A binder for this site has to satisfy charged and oily side chains that lie close together. The target, an N-acetyltransferase domain-containing protein from Pseudomonadota, presents strands bearing lysine, arginine and acidic residues alongside methionine and isoleucine, with a loop and a helix nearby. The binder is a nanobody, numbered sequentially along its chain rather than by an antibody scheme. All structures and effects on binding described here are computed predictions, not laboratory measurements.

Target sequence: MSDIERHVSDTKGRYVLTRDGVEAELTYSIMSPQRIIADHTGVPDALRGSGAGRELVERLVADARAEGVTIIALCPFVRAQASRHPEWADVFS

Starting nanobody: EVQLVESGGGLVQAGESLRLSCAASGSTADIYRQGWYRQPPGKQREGVAAINEDGYTYYAESVKGRFAISKANAKNTVYLQMNSLRPEDTAVYYCKVGGSLDDYWGQGTQVTVSS

Predicted structure:
């Protein structure tokens, strides 16, 4: 079972997916209690094509929806995922 | 391990411009997420502008069209050009740079815009 850990401070958050001892990540900056910027997605070559990046974005979307937060997709990967998923329009700005 | 020095703040009249600079020193500041935040008097800190490693930018709606973020990678410096300043832009402005695990914040520079 792949594990995604979420680490949150006052000003930023980080999702870490570990798969086969390799880490992929998504980071965001907190602009306000209701708005975050998804600013970086890092998927190592060993995890390319595995869906790791998509899984990270899915977890971000689920948490944002549950917490009433909107996401600004500054990161190109997150922007591409958002464009492919119109059902996520409620959390993206 | 990374130190940030902000400069360029001060007292100006509405409609004037200021350029903030944030110079980074240390080991990791030159390649990641960079941005500007501000804390108006009596309010929570809010994001103002951000630039990613690919050069894509974001601006808060309240400053879009008036502020411009840029960076000079050779100098490890990020800038905020603030044009057409308004009294509501009065705040302490902070730069932030970060990598995967750590964020580094500047000490803050005061910008005061009088009417």

Each variant is built on, and compared with, the best design so far, called the reference. Its replacements carry forward only if it becomes the new reference.

The first variant changes tyrosine 56 to glycine and threonine 57 to proline in CDR2, and aspartate 103 to asparagine in CDR3. Its interface is likely worse than the reference's. Tyr56 rests against the target's Leu74, Thr57 grazes it, and Asp103 lies against the target's Lys12. The variant has no reliable pose, so the loss cannot be traced to one replacement.

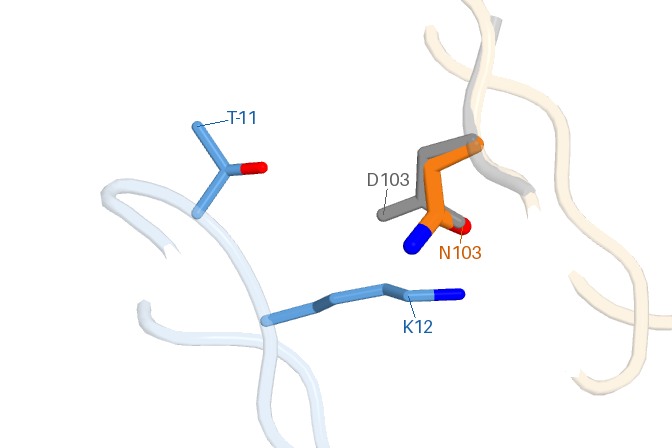
Aspartate 103 to asparagine, overlaid on the earlier pose, with the old side chain gray, the new one orange and the target's Thr11 and Lys12 blue. Each close-up shows one of several predicted models, with close polar atoms joined by dashes; a bond that most other predictions lack is treated as absent in the text.

When you change serine 100 to glycine in CDR3, predicted affinity roughly holds. Ser100 hydrogen-bonds to the target's Glu25 and, through its backbone, to Lys12. Glycine lacks the hydroxyl, which may therefore be dispensable, but the variant's pose is too uncertain to confirm this. The reference stays.

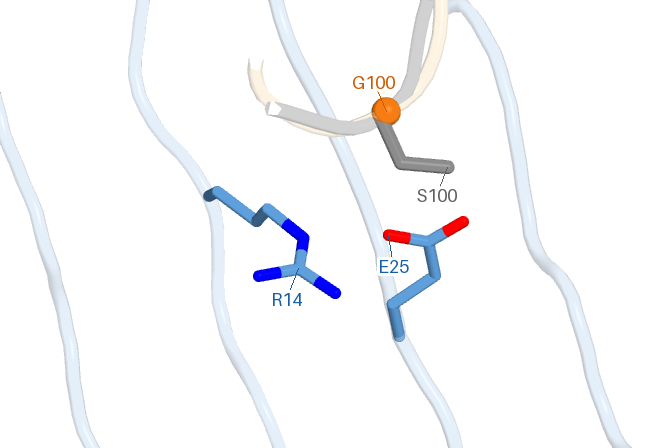
Serine 100 to glycine, beside the target's Arg14 and Glu25.

Following the replacement of tyrosine 56 to serine, the modelled complex is more stable. The ring's packing on the target's Leu74 gives way to light contact with Leu74 and Arg79. Elsewhere, the binder's Asn52 gains packing and a backbone-directed hydrogen bond at the target's Asp39, and the binder's Arg33 bonds to the target's Thr27. Perhaps the smaller side chain lets neighbouring residues settle closer. This variant becomes the reference.

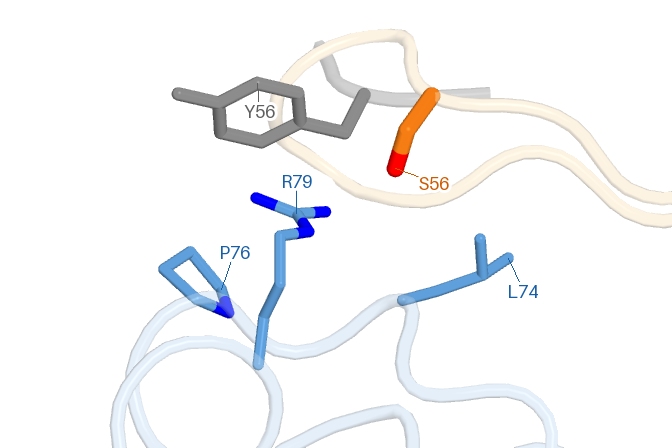
Tyrosine 56 to serine, near the target's Leu74, Pro76 and Arg79.

In the variant with tyrosine 32 to glycine, aspartate 102 to glutamate and aspartate 103 to glutamine, predicted recognition of the target is far poorer. In the reference, CDR1's Tyr32 leans on the target's His40, Asp102 brushes the target's Lys12, and Asp103 forms a salt bridge with that lysine. Losing both a ring and a charge could be costly, though no dependable pose emerges to show it.

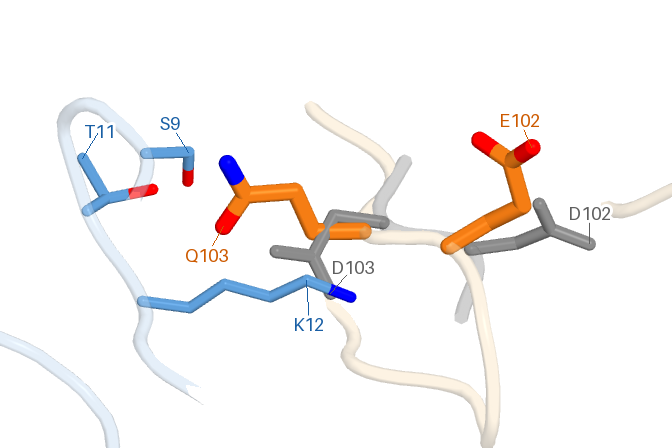
Aspartate 103 to glutamine and aspartate 102 to glutamate, overlaid on the earlier pose near the target's Thr11 and Lys12.

With arginine 33 to histidine, serine 100 to proline and aspartate 103 to tyrosine, predicted binding goes down. Arg33, in CDR1, pairs with the target's Asp39 but also sits near the like-charged Lys12. The replacements remove the charges that form salt bridges at 33 and 103, and proline has no backbone NH to donate. The pose is uncertain, and any of these could matter.

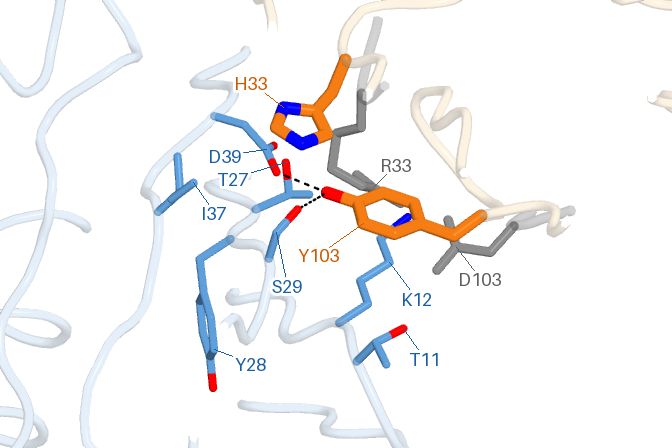
Arginine 33 to histidine and aspartate 103 to tyrosine, with the target's Lys12, Thr27 and Asp39.

For serine 56 to proline, tyrosine 58 to glutamate and aspartate 103 to tyrosine, the interface is likely far worse. CDR2's Tyr58 covers the target's Met31, Arg35, Ile37 and Ile72. That patch is mostly hydrophobic, and burying a carboxylate there would plausibly be expensive. With two other changes and no settled pose, this remains an inference.

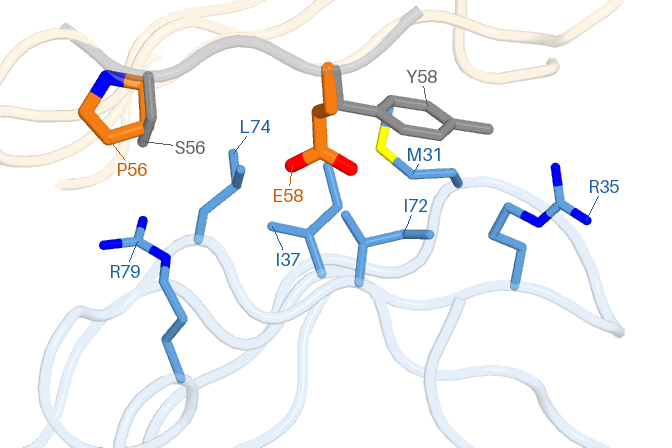
Tyrosine 58 to glutamate and serine 56 to proline, overlaid on the earlier pose by the target's Met31, Ile37, Ile72 and Leu74.

When you put aspartate 54 to tryptophan, serine 56 to glutamate and tyrosine 58 to methionine into CDR2, predicted affinity falls sharply. Tryptophan cannot keep Asp54's salt bridge to the target's Arg79, and methionine, though hydrophobic, lacks the flat face of Tyr58. The variant cannot be placed with confidence, leaving the individual costs unknown.

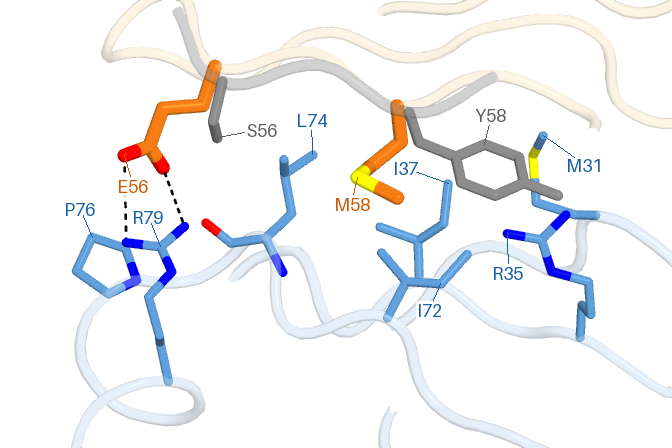
Tyrosine 58 to methionine and serine 56 to glutamate, with the target's Met31, Ile37, Leu74 and Arg79.

Following leucine 101 to tyrosine in CDR3, the complex is predicted to be about equally stable. Tyrosine keeps leucine's backbone bond to the target's Lys12 and its packing on Arg14, and adds a hydrogen bond to that arginine. Meanwhile the binder's Arg33 loses its bond to the target's Thr27, possibly cancelling the gain. The reference is unchanged.

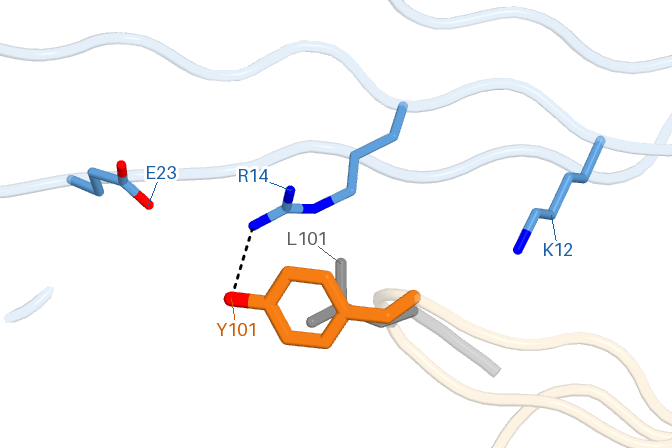
Leucine 101 to tyrosine, beside the target's Lys12, Arg14 and Glu23.

In the variant with tyrosine 32 to histidine, serine 100 to glycine and leucine 101 to glycine, modelled recognition is poorer. Histidine still meets the target's His40. The glycines keep their backbone bonds to the target's Lys12 but give up the contacts with Glu25 and Arg14. Since glycine 100 alone seemed tolerated, the lost packing at 101, or the flexibility of adjacent glycines, is a reasonable suspect.

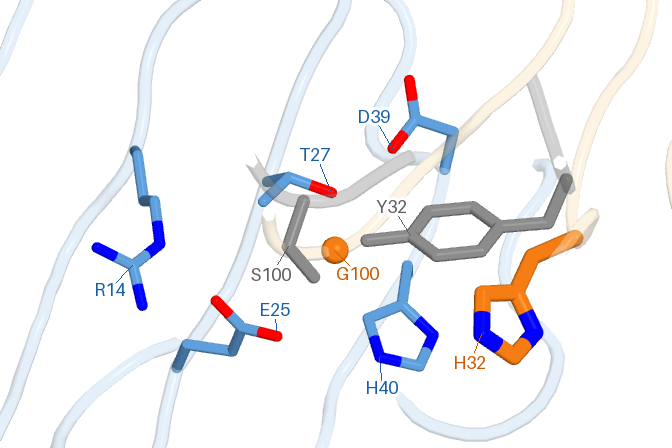
Serine 100 to glycine and tyrosine 32 to histidine, with the target's Arg14, Glu25 and His40.

With tyrosine 32 to histidine alone, predicted binding stays about where it was. The smaller ring packs against the target's His40 as tyrosine did, suggesting that either ring serves. The binder's Asp103 loses its salt bridge to the target's Lys12 without evident cost. The reference stands.

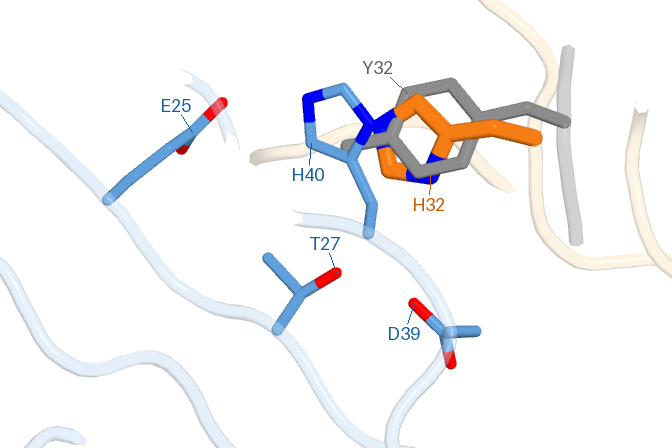
Tyrosine 32 to histidine, near the target's Thr27, Asp39 and His40.

For tyrosine 32 to histidine, arginine 33 to isoleucine and leucine 101 to tyrosine together, the interface is likely far better. Ile33 gives up arginine's salt bridge to the target's Asp39 and bond to Thr27, but it packs on Ile37 and Asp39 and puts no positive charge near Lys12. His32 stays on the target's His40, and Tyr101 bonds to its Arg14. In CDR3, Gly99 gains a backbone bond to the target's Lys12, and Asp103 a bond to its Thr11.

The replacements at 32 and 101 were each neutral alone, which points toward isoleucine, but it is never tested alone and the three may cooperate. A salt bridge is evidently not always worth keeping, perhaps especially with a like charge nearby. All three replacements enter the new reference.

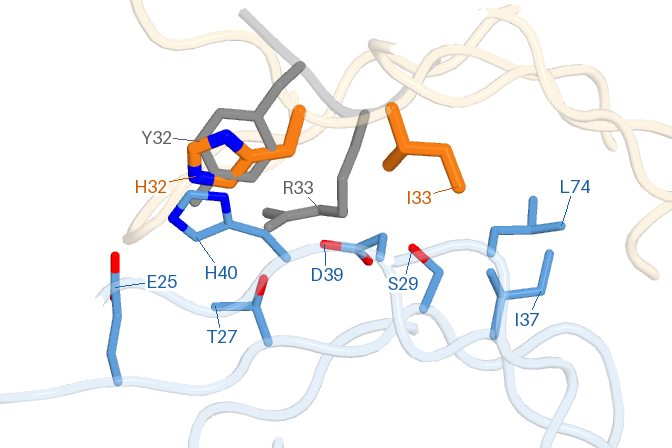
Arginine 33 to isoleucine and tyrosine 32 to histidine, with the target's Ile37, Asp39 and His40.

When you change glycine 98 to aspartate in CDR3, predicted affinity falls. Glycine has no steady contact, whereas aspartate lies against the target's Lys12 and bonds to Ser29. However, the binder's Asn52 and Ser56 lose their bonds to the backbone of the target's Leu74, and Asp103 loses its salt bridge. The local gain may come at the price of a poorer fit elsewhere.

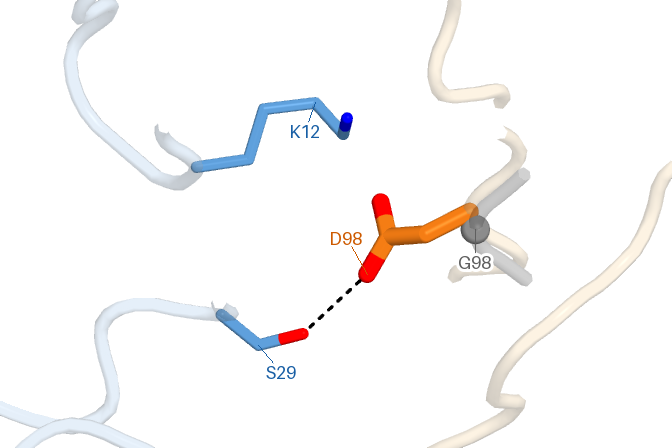
Glycine 98 to aspartate, with the target's Lys12 and Ser29.

Following alanine 50 to serine, aspartate 54 to glycine and aspartate 102 to glutamate, the modelled complex is much less stable. Ser50 only skims the target's Met31 and Ile37, and Glu102 makes no lasting contact. Gly54 loses the salt bridge to the target's Arg79, while the binder's Asn52 and Ile33 let go of the target's Asp39 and Ile37, respectively. The missing bridge may loosen CDR2, though this variant does not isolate it.

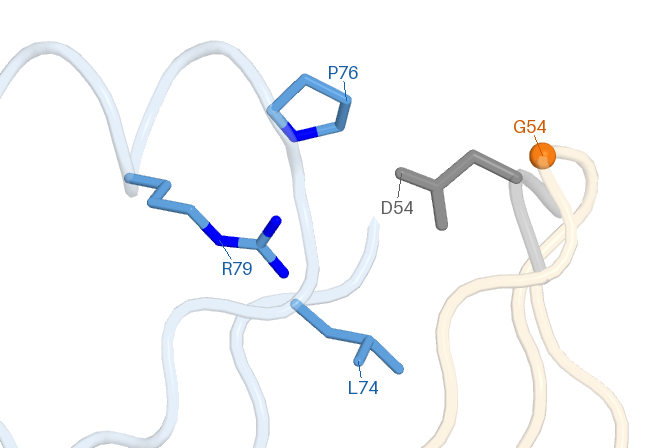
Aspartate 54 to glycine, near the target's Leu74, Pro76 and Arg79.

In the variant with serine 56 to threonine, serine 100 to phenylalanine and aspartate 103 to lysine, predicted recognition is far poorer. The serines hydrogen-bond to the target's Leu74 backbone and Glu25, respectively, and both replacements add bulk. Lysine 103 would bring a positive charge to the target's Lys12. Crowding and repulsion are both plausible, but there is no trustworthy pose to check.

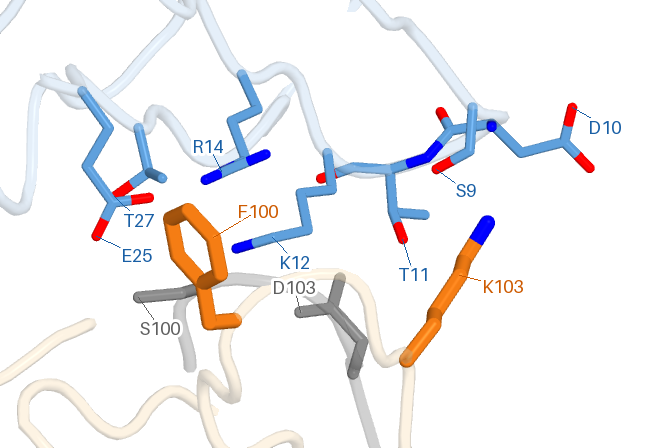
Serine 100 to phenylalanine and aspartate 103 to lysine, overlaid on the earlier pose by the target's Thr11, Lys12 and Glu25.

With isoleucine 33 to arginine, lysine 96 to tyrosine and aspartate 103 to glutamate, predicted binding drops steeply. Arginine returns in place of Ile33's compact packing, and the other changes alter the residues holding the target's Thr11, whose backbone accepts a bond from Lys96. The result fits a preference for isoleucine at 33, but three changes and an unresolved pose cannot establish it.

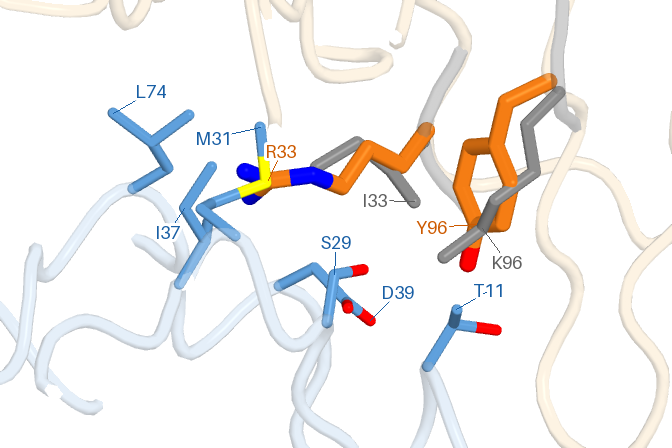
Isoleucine 33 to arginine and lysine 96 to tyrosine, overlaid on the earlier pose near the target's Thr11, Ile37 and Asp39.

For glutamate 53 to arginine, glycine 98 to aspartate and glycine 99 to glutamate, the interface is likely better. Position 53, in CDR2, makes no steady contact before or after. Asp98 again meets the target's Lys12 and Ser29, though it lies near the like-charged Asp39, and Glu99 keeps glycine's backbone bond to Lys12. The binder's His32 gains a bond to the target's Thr27 and Ser100 a backbone bond to Lys12, while Asp103 loses its salt bridge.

Aspartate 98 was unfavorable alone, so its partners apparently change the balance, although the contacts do not reveal how. This variant, with all three replacements, becomes the reference.

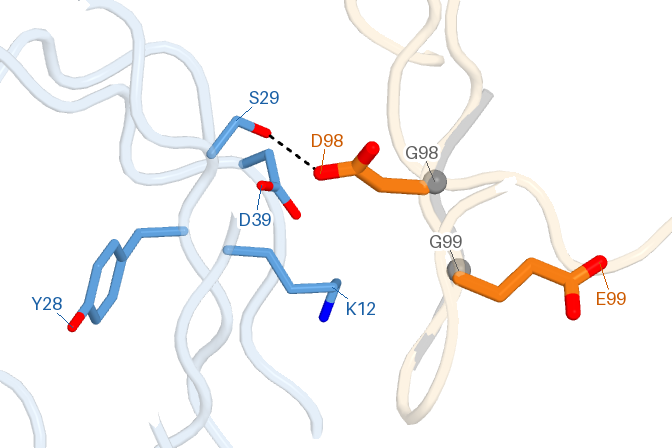
Glycine 98 to aspartate and glycine 99 to glutamate, with the target's Lys12, Ser29 and Asp39.

When you put lysine 96 to arginine, aspartate 98 to glutamate and serine 100 to proline into CDR3, predicted affinity falls a long way. These positions bond to the target's Thr11, Ser29, Lys12 and Glu25. The first two replacements preserve charge but lengthen the side chain, and proline constrains the backbone. The loop may no longer fit, though no firm pose is available.

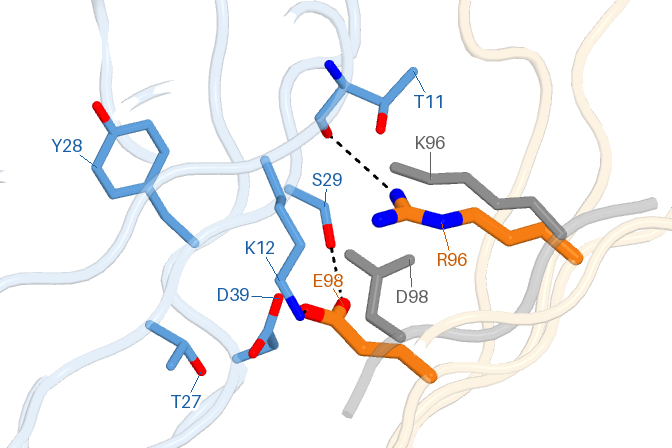
Aspartate 98 to glutamate and lysine 96 to arginine, with the target's Thr11, Lys12 and Ser29.

Following aspartate 54 to threonine, the complex is predicted to be less stable. The salt bridge to the target's Arg79 disappears, and threonine finds no steady partner. The binder's Asn52 also loses its hold on the target's Asp39 and its packing on Leu74. This single replacement suggests that Asp54 anchors CDR2, consistent with the losses in variants carrying glycine or tryptophan here.

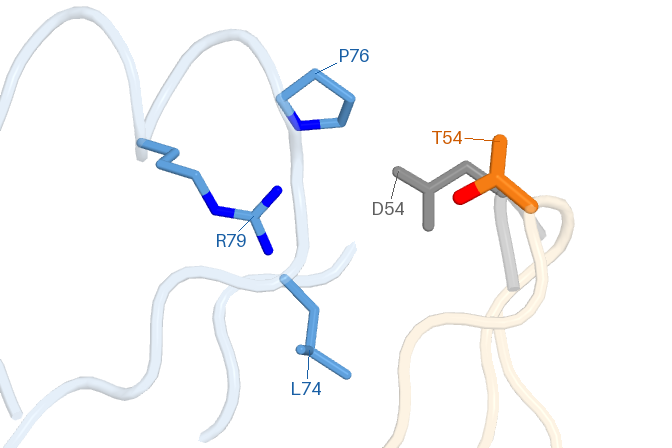
Aspartate 54 to threonine, near the target's Leu74, Pro76 and Arg79.

In the variant with isoleucine 33 to histidine, asparagine 52 to tryptophan and tyrosine 58 to glutamate, predicted recognition is far poorer. Asn52 links the backbones of the target's Asp39 and Leu74, a job that bulky tryptophan is unlikely to manage. The other two replacements put polar groups by the target's Ile37. No convincing pose results, so these explanations are tentative.

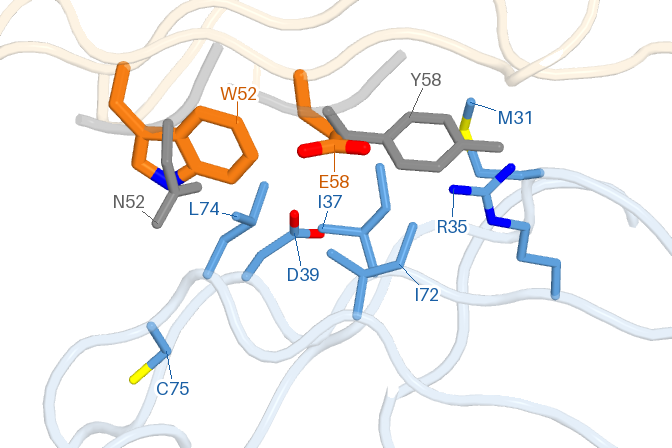
Tyrosine 58 to glutamate and asparagine 52 to tryptophan, with the target's Met31, Ile37, Asp39 and Leu74.

The best design overall carries His32, Ile33, Arg53, Ser56, Asp98, Glu99 and Tyr101. It is predicted to bind far better than the starting nanobody, and its interface is modelled with confidence.

Final nanobody: EVQLVESGGGLVQAGESLRLSCAASGSTADIHIQGWYRQPPGKQREGVAAINRDGSTYYAESVKGRFAISKANAKNTVYLQMNSLRPEDTAVYYCKVDESYDDYWGQGTQVTVSS

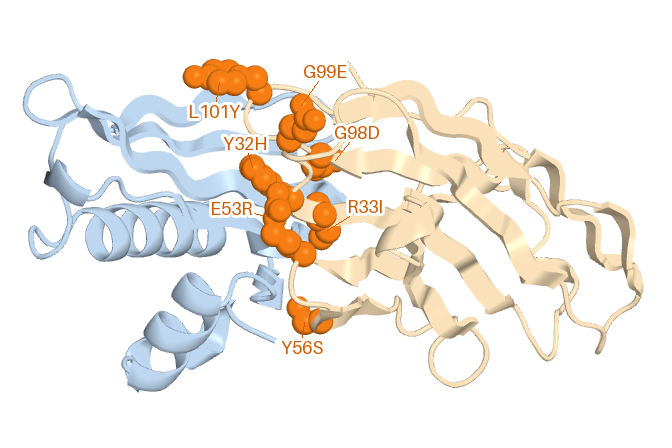
The final complex, with the target pale blue, the binder pale orange and side chains that differ from the start shown as orange spheres.

Against the target's Met31, Ile37 and Ile72, the predictions favor hydrophobic cover, supplied by the binder's Tyr58 and Ile33, with framework Tyr37 and the backbone of Gly47 also holding Met31. They favor a ring at binder position 32 against the target's His40. In CDR2, they favor asparagine at 52 to reach the target's backbone, aspartate at 54 for its Arg79, and a small serine at 56 beside its Leu74. Positions 54 and 56 have the clearest support, since single replacements test them.

In CDR3, the favored arrangement surrounds the target's Lys12 with backbone hydrogen bonds and acidic side chains, while Lys96, Asp103 and framework Trp105 hold its Thr11. Leucine or tyrosine at 101 covers the target's Arg14, and Asp98 is favored only in the company of Arg53 and Glu99. The predictions discourage removing the charge at 54 and, less certainly because the replacements came in groups, glutamate at 58, positive charge near the target's Lys12, bulk at 52, and proline or a large ring at 100.